The target is a NUDIX hydrolase from Trueperaceae.

Target sequence: MSDEILFEGRVIRVAKRSGRWEVVFHAPAVCVLALRGERGREEVLLVEQLRPAVGQVTWELPAGLVDPGETPAAAARRELAEEVGLAGTLTQLAEVYSSPGFTDEKVTLFMATDLHTVARAGGDEGEEVAFAWRPLRETWARVAAGEVASSAPTLLGLTYALGRAGALAEPS

Starting nanobody sequence: EVQLVESGGGLVQAGESLRLSCAASGSDRPFLLMGWYRQPPGKQREGVAAISLKGMELYAESVKGRFAISKANAKNTVYLQMNSLRPEDTAVYYCKVSQDFEEYWGQGTQVTVSS

Here is the predicted structure of the unmutated complex.
């Protein structure tokens, strides 16, 4: 496979592969499904932000890029602490390509439980990002119905959380 | 409760200009995104332009270079300057704002561009 680089930006590189396919190279990312609350009344942490690439405000799970030399698990811990001020037990749920038809971006999905507060990295007033705890089932229903713009990793994580609600709430 | 009041629509000739405004009330905080959508006759609603809290402007390709979005934060008001209007710009134009995981829509204002 030969790659002719067509564009090098800060975030992506674009290549023509084998004289034919347009390919976008992108750093790996992580996405965190943070859950709290009782069985049947779970809440998920969501981010509301403007996504320039689609020109819409989306509801998504917290996400961030994996820095050079950083593991996905370390990136997930760092993003949860810096953006949200939380720490907890991380379990890897999935590793997927976000859109393999044109990009090699890989997203690792983690579930975060047993959450507790930690010191956060900075102030967020006036940011184009807001976050809140939202009811899990309602959130999934609205995203799945297309009532609010979202991402494939977010829908995957919310769906996983609903499926695991039976396992998390298993009879004892 | 957030309320939106749109104004500035009307009937114009092709090549003329209109300026829409949308005043938001019922909130003391800035909106994450303020924007304009339009619904042409018999078609689905489509995005036209949006402006973010920090002033990033987004435009549909069909209006880029002809329309300009702006806002006055102190008045919670968003404006759409529509220049070089074409018959295909005929639509009901709706204001939309986003805040606190909610979306609010105006009632719409008719823009009609005759050839």
């Amino acid at each position: 496979m030969s790659d002719e680089i067509l564009f090098e930006g800060r975030v992506i590189r674009v290549a023509k592969r084998s004289g034919r396919w347009e390919v976008v190279f992108h750093a790996p990312a992580v996405c965190v499904l943070a859950l709290r609350g009782e069985r049947g009344r779970e809440e998920v942490l969501l981010v509301e932000q403007l996504r320039p690439a689609v020109g819409q405000v989306t509801w998504e799970l917290p996400a961030g890029l994996v820095d050079p030399g950083e593991t996905p698990a370390a990136a997930a811990r760092r993003e949860l602490a810096e953006e949200v001020g939380l720490a907890g037990t991380l379990t890897q749920l999935a590793e997927v390509y976000s859109s393999p038809g044109f990009t090699d971006e890989k997203v690792t999905l983690f579930m975060a439980t047993d959450l507790h507060t930690v010191a956060r990295a900075g102030g967020d007033e006036g940011e184009e990002v807001a976050f809140a705890w939202r009811p899990l089932r309602e959130t999934w229903a609205r995203v799945a119905a297309g009532e609010v713009a979202s991402s494939a990793p977010t829908l995957l994580g919310l769906t996983y959380a609903l499926g695991r609600a039976g396992a998390l709430a298993e009879p004892s | 409760e957030v309320q939106l009041v749109e104004s500035g629509g009307g009937l114009v000739q092709a090549g003329e200009s209109l300026r829409l405004s949308c005043a938001a009330s019922g909130s003391d905080r800035p909106f994450l995104l303020m924007g304009w959508y339009r619904q042409p006759p018999g078609k689905q609603r489509e995005g036209v332009a949006a402006i973010s809290l920090k002033g990033m402007e987004l435009y549909a390709e069909s209006v880029k270079g002809r329309f300009a979005i702006s806002k006055a934060n102190a008045k919670n008001t968003v404006y759409l300057q529509m220049n070089s209007l074409r018959p295909e710009d005929t639509a009901v134009y709706y204001c939309k704002v986003s805040q606190d995981f909610e979306e609010y829509w105006g009632q719409g204002t008719q823009v009609t561009v005759s050839s």

All structures and effects described here are model predictions, and none has been tested in the laboratory.

The first step combines L33I in CDR1 with D100F in CDR3 of the nanobody (numbered sequentially), and predicted binding is far weaker. Originally, L33 rests against target L50 and V57, while D100 only grazes target E48. The variant cannot be placed reliably, so no particular contact explains the loss, and the starting design remains the parent sequence.

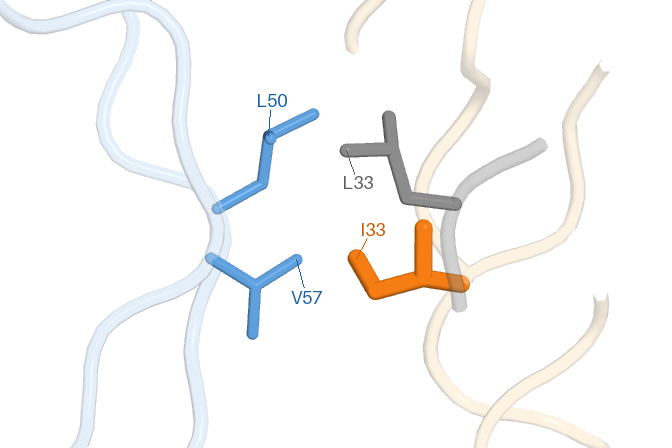
L33I beside target L50 and V57, with the old side chain in gray, the new one in orange and target residues in blue. Here and below, any dashes link polar atoms that lie close in one sampled model; a bond that most other predictions lack is treated as absent in the text.

With L53I in CDR2 and S98T in CDR3, predicted affinity increases. Residue 53 lies against target E128 in both forms, but T98 settles onto target V57, which serine hardly reaches. The added methyl group plausibly suits this hydrophobic neighbor, although its effect is not isolated. Both substitutions enter the parent sequence.

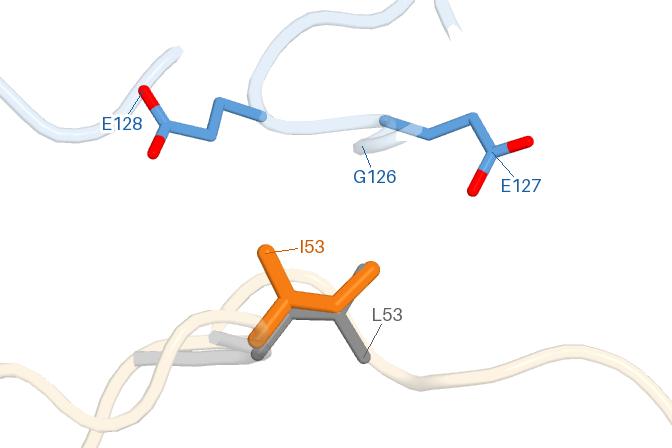
L53I next to target G126, E127 and E128.

The pair L33F and S52I is predicted to destabilize the complex greatly and is discarded. In the parent sequence, L33 meets target L50 and V57, and S52 in CDR2 lightly touches the same leucine. Enlarging both may crowd this patch, but there is no dependable structure to confirm it.

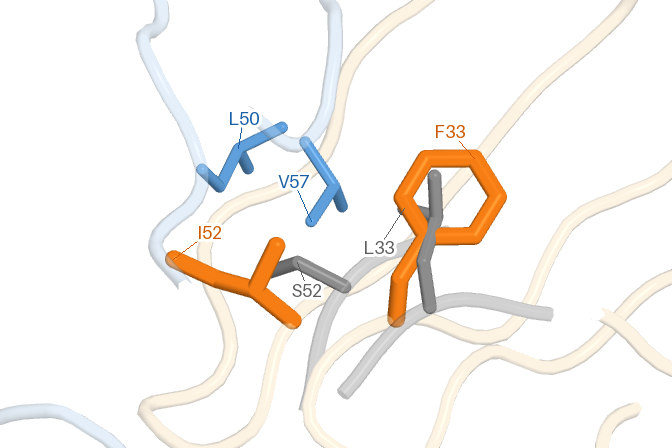
L33F and S52I with target L50 and V57.

K54R in CDR2, together with the reversion T98S, gives weaker predicted binding. Arginine keeps the lysine's contact with target E128 and adds a salt bridge to it, whereas serine only brushes target E48 and V57. The ion pair may be too little to offset the looser fit against that valine. Neither substitution is kept.

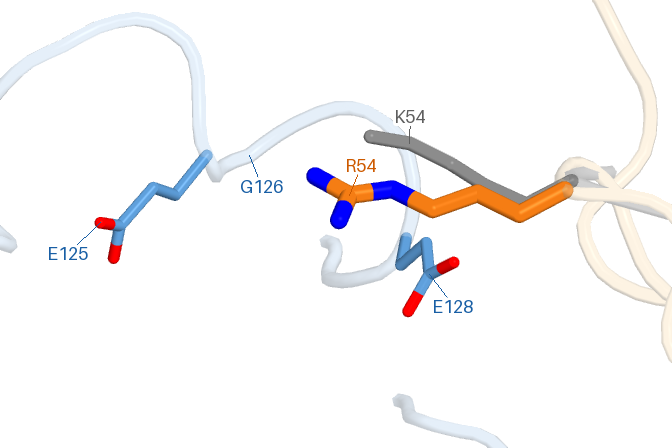
K54R near target E125, G126 and E128.

The next step introduces P30E and L33V in CDR1 and Q99R in CDR3, and predicted affinity increases greatly. E30 gains a marginal contact with target G126, V33 retains target L50 and V57, and R99, like the glutamine before it, skims target E48. Neighboring residues change more: binder L32 leaves target Q49 and V57 for V129, and binder L58 exchanges target G55 for P52. A shorter side chain at 33, or a loop freed of its proline, may let the binder seat differently, though the contacts do not single out a cause. All three substitutions are carried forward.

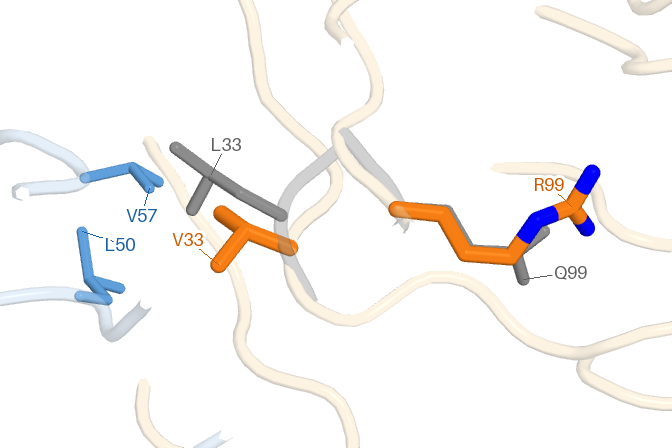
L33V and Q99R, shown with target L50 and V57.

When L58I in CDR2 is paired with T98G, predicted binding becomes much weaker. Isoleucine preserves the contacts with target L50 and P52 and also reaches target G55, but glycine has no side chain to cover target V57. That loss, perhaps with added flexibility in CDR3, is a reasonable explanation. The parent sequence is unchanged.

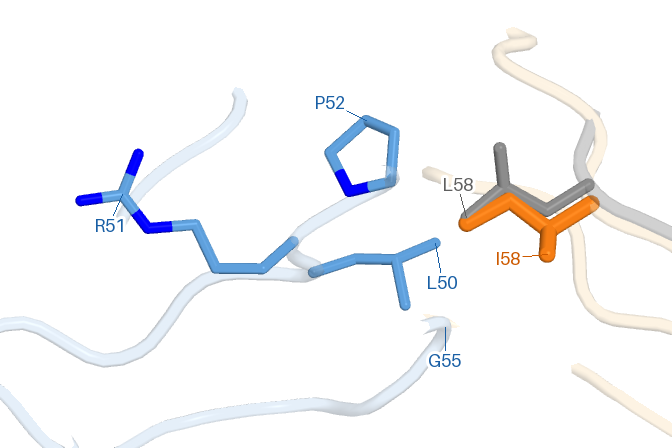
L58I among target L50, R51, P52 and G55.

Predicted affinity decreases sharply with I53L, T98A and R99G. Residue 53 trades its packing against target G126 for a faint contact with E128, alanine scarcely reaches target V57, and residue 99 stays marginal. Binder L32 also moves from target V129 to Q49. New backbone hydrogen bonds, from binder K54 to target E128 and from binder D100 to target E48, apparently do not compensate, and the set is dropped.

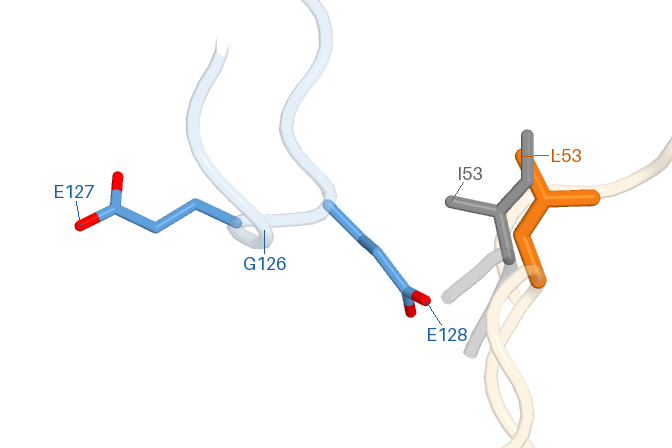
I53L alongside target G126, E127 and E128.

Combining V33L with the CDR2 substitutions M56F and L58I is predicted to destabilize the complex substantially. In the parent sequence, M56 and L58 each span target L50 and P52. Afterwards, F56 holds only the proline, while I58 holds the leucine and target G55. Residue 33 keeps its partners, but binder L32 returns from target V129 to Q49 and V57, suggesting that size at 33 can influence how CDR1 sits. Either rearrangement could contribute, and the variant is set aside.

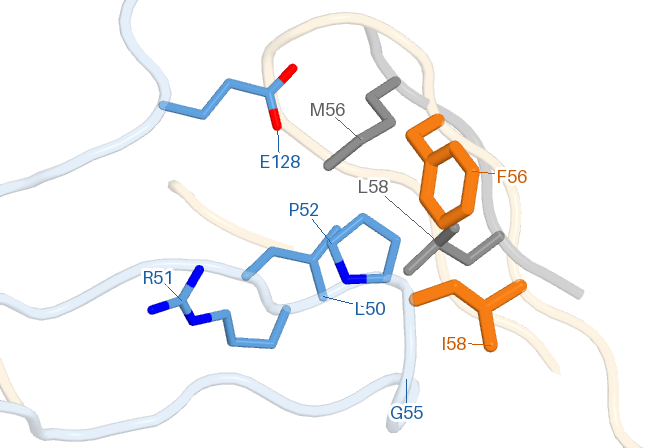
L58I and M56F with target L50, R51, P52, G55 and E128.

L32K, V33Y and F101L together make predicted binding far weaker. F101 in CDR3 normally lies among target L46, V47, E48, W59, A130, F131, A132 and R134, with a backbone hydrogen bond to E48. Leucine keeps most of these neighbors but loses that bond and target V47, and probably fills the site less well than a flat ring. Residue 32 gives up target E48, E128 and V129 for A130, despite a new charge that might have suited the glutamates. Y33 adds a hydrogen bond to the backbone of target L50, yet binder S52 loses its bond to target E128 and binder M56 leaves target P52. The parent sequence stands.

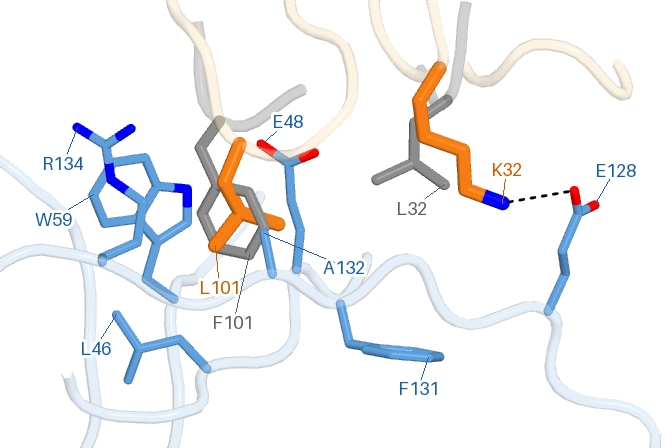
F101L and L32K amid target L46, E48, W59, E128, F131, A132 and R134.

For M56W with L58M, predicted affinity decreases markedly. Tryptophan makes no lasting contact where methionine covered target L50 and P52, and M58 swaps target P52 for G55. The hydrogen bond from binder S52 to target E128 also disappears. A rigid indole may be unable to follow a surface that a flexible methionine can, and the pair is not retained.

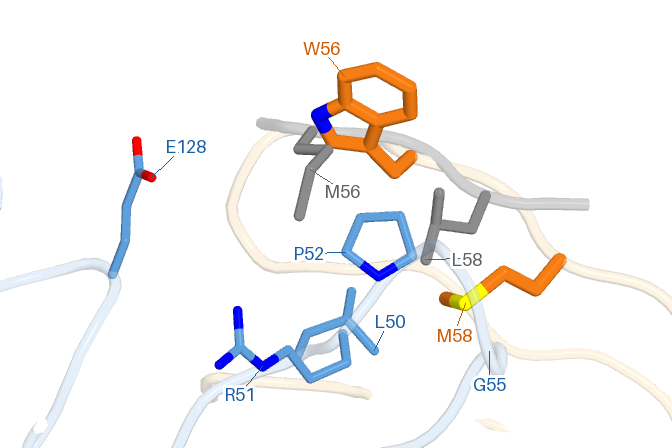
L58M and M56W near target L50, R51, P52, G55 and E128.

V33P and I53L are jointly predicted to destabilize the complex severely, so neither is adopted. The parent side chains touch target L50 and V57 from position 33 and target G126 from position 53, but the variant yields no trustworthy arrangement for comparison. Proline removes a backbone NH and restricts the chain, which could distort CDR1.

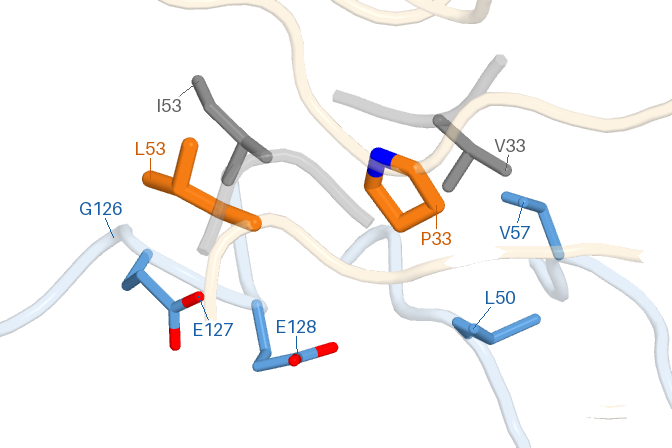
V33P and I53L with target L50, V57, G126, E127 and E128.

With L32V and F101Y, predicted binding is much weaker. Tyrosine keeps the backbone bond to target E48 and the contact with W59, but leaves the rest of the phenylalanine's site, lying against target V57 and V148 and hydrogen bonding to the backbones of target V57 and A149. The whole binder shifts: residue 32 loses target E128 and V129, and binder S52 and K54 also release that glutamate. The extra hydroxyl may fit poorly in the original, largely nonpolar site, although the shorter V32 could also drive the movement. Both substitutions are rejected.

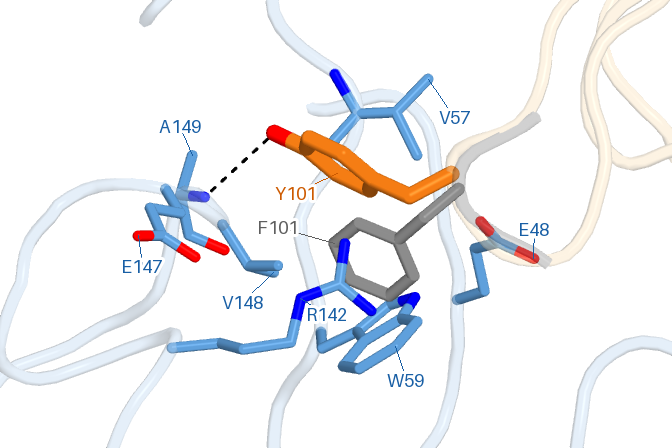
F101Y, with the old binder superposed on the new pose, near target E48, V57, W59, V148 and A149.

Pairing K54R with M56F brings a large decrease in predicted affinity. R54 gains a backbone hydrogen bond to target E128 but loses target G126, and F56 again touches target P52 without L50. This recurring loss supports the inference that methionine fits position 56 better than an aromatic ring. The parent sequence is retained.

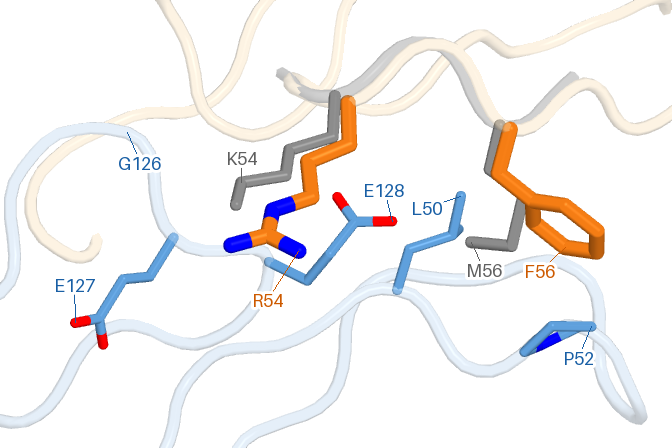
K54R and M56F beside target L50, P52, G126, E127 and E128.

L58F with T98S leaves predicted binding far weaker. Phenylalanine keeps target L50 and P52 and adds target G55, but binder M56 loses target L50, perhaps displaced by the ring. Serine once more loosens the contact with target V57, and binder L32 parts from target V129. This variant is not carried forward.

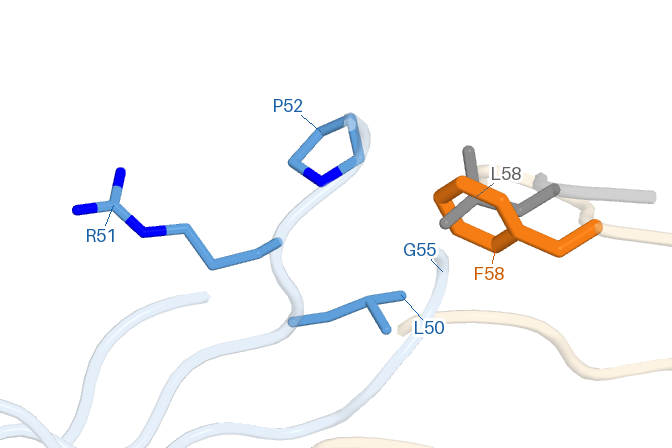
L58F against target L50, R51, P52 and G55.

After S52N and G55D in CDR2, predicted affinity is essentially unchanged. The asparagine hydrogen bonds to target E128 as the serine does, and binder position 55 goes from a fleeting contact with that glutamate to no steady one. Another small polar residue thus seems acceptable at 52, but without a gain the parent sequence stays as it is.

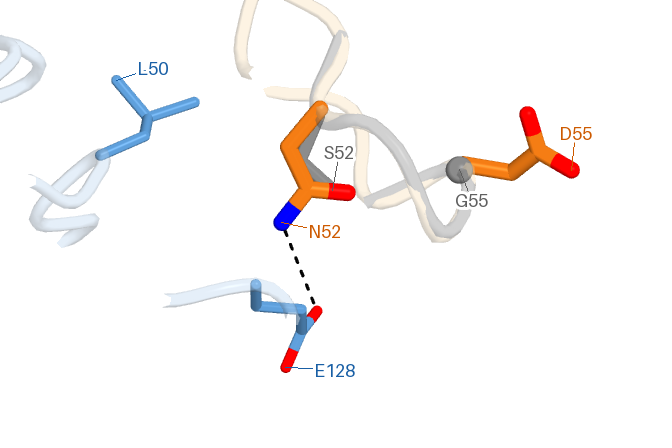
S52N and G55D with target L50 and E128.

I53F and L58T together are predicted to stabilize the complex. Where isoleucine met target G126, F53 lies against target E127 and forms a backbone hydrogen bond to E128. T58 keeps target L50 and P52 and adds target G55, a contact also seen in unfavorable variants and so unlikely to explain the gain alone. Binder S52 now rests on target L50, while binder K54 gains a salt bridge to target E125 and a backbone hydrogen bond to target E128. CDR2 appears to fit the acidic loop more closely, and both substitutions join the parent sequence.

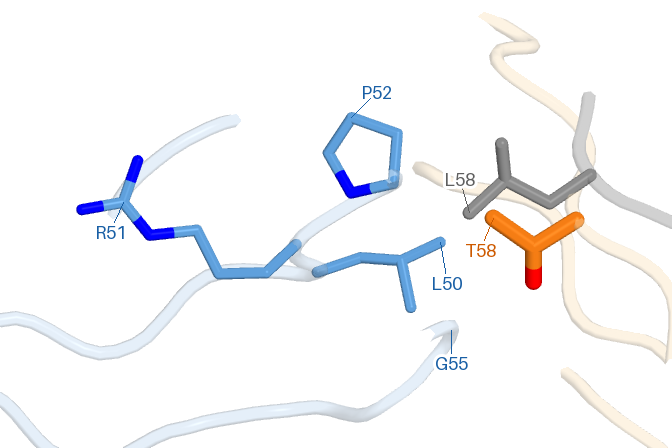
L58T beside target L50, R51, P52 and G55.

On introducing V33M, A50L and T58Y, predicted affinity decreases steeply. M33 keeps the valine's partners, and the new leucine in CDR2 touches target G55 as well as target L50, while Y58 loses that glycine. Binder S52 comes away from target L50, and the salt bridge between binder K54 and target E125 breaks. Three larger side chains around one target leucine may push CDR2 outward, and none is kept.

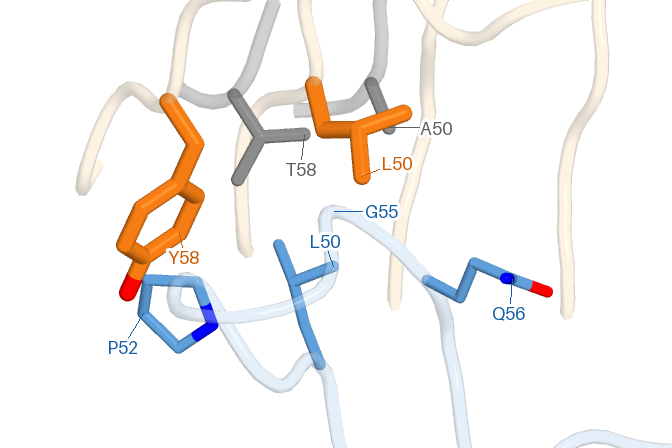
T58Y and A50L near target L50, P52, G55 and Q56.

The best design overall therefore carries P30E, L33V, L53F, L58T, S98T and Q99R, and its predicted binding is far stronger than that of the starting nanobody, with a confidently modelled interface.

Final nanobody sequence: EVQLVESGGGLVQAGESLRLSCAASGSDREFLVMGWYRQPPGKQREGVAAISFKGMETYAESVKGRFAISKANAKNTVYLQMNSLRPEDTAVYYCKVTRDFEEYWGQGTQVTVSS

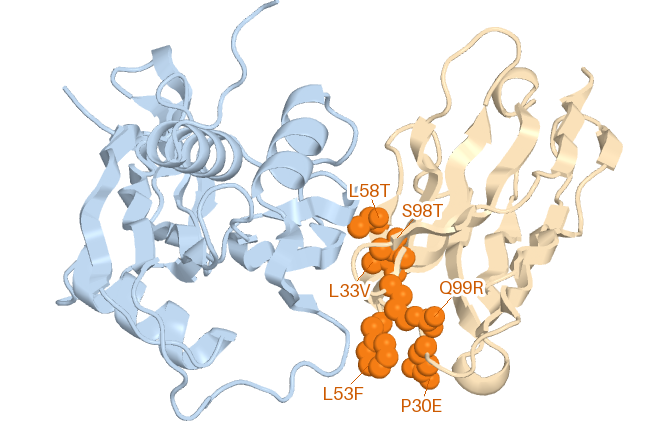
The final complex, with the target in pale blue, the binder in pale orange and side chains that differ from the start as orange spheres.

Because every step changes several residues, the preferences at individual positions remain inferences. The predictions favor phenylalanine at binder position 101, set against the target strands around L46, W59 and F131 and bonded through the backbone to target E48, together with leucine at 32 linking that glutamate to target E128 and V129. Over the hydrophobic patch of target L50, P52 and V57, they favor compact or flexible binder side chains: V33, A50, M56, T58 and T98. At the acidic target loop from E125 to E128, they favor a small hydrogen bond donor at binder 52, phenylalanine at 53 and lysine at 54, with binder R29 adding a salt bridge to target E127 in the final model.

The predictions disfavor designs that replace binder L32 or F101, put proline or anything larger than valine at 33, place aromatic rings at 56 or 58, or shrink T98. An added hydrogen bond or salt bridge does not appear to repay the loss of this close packing.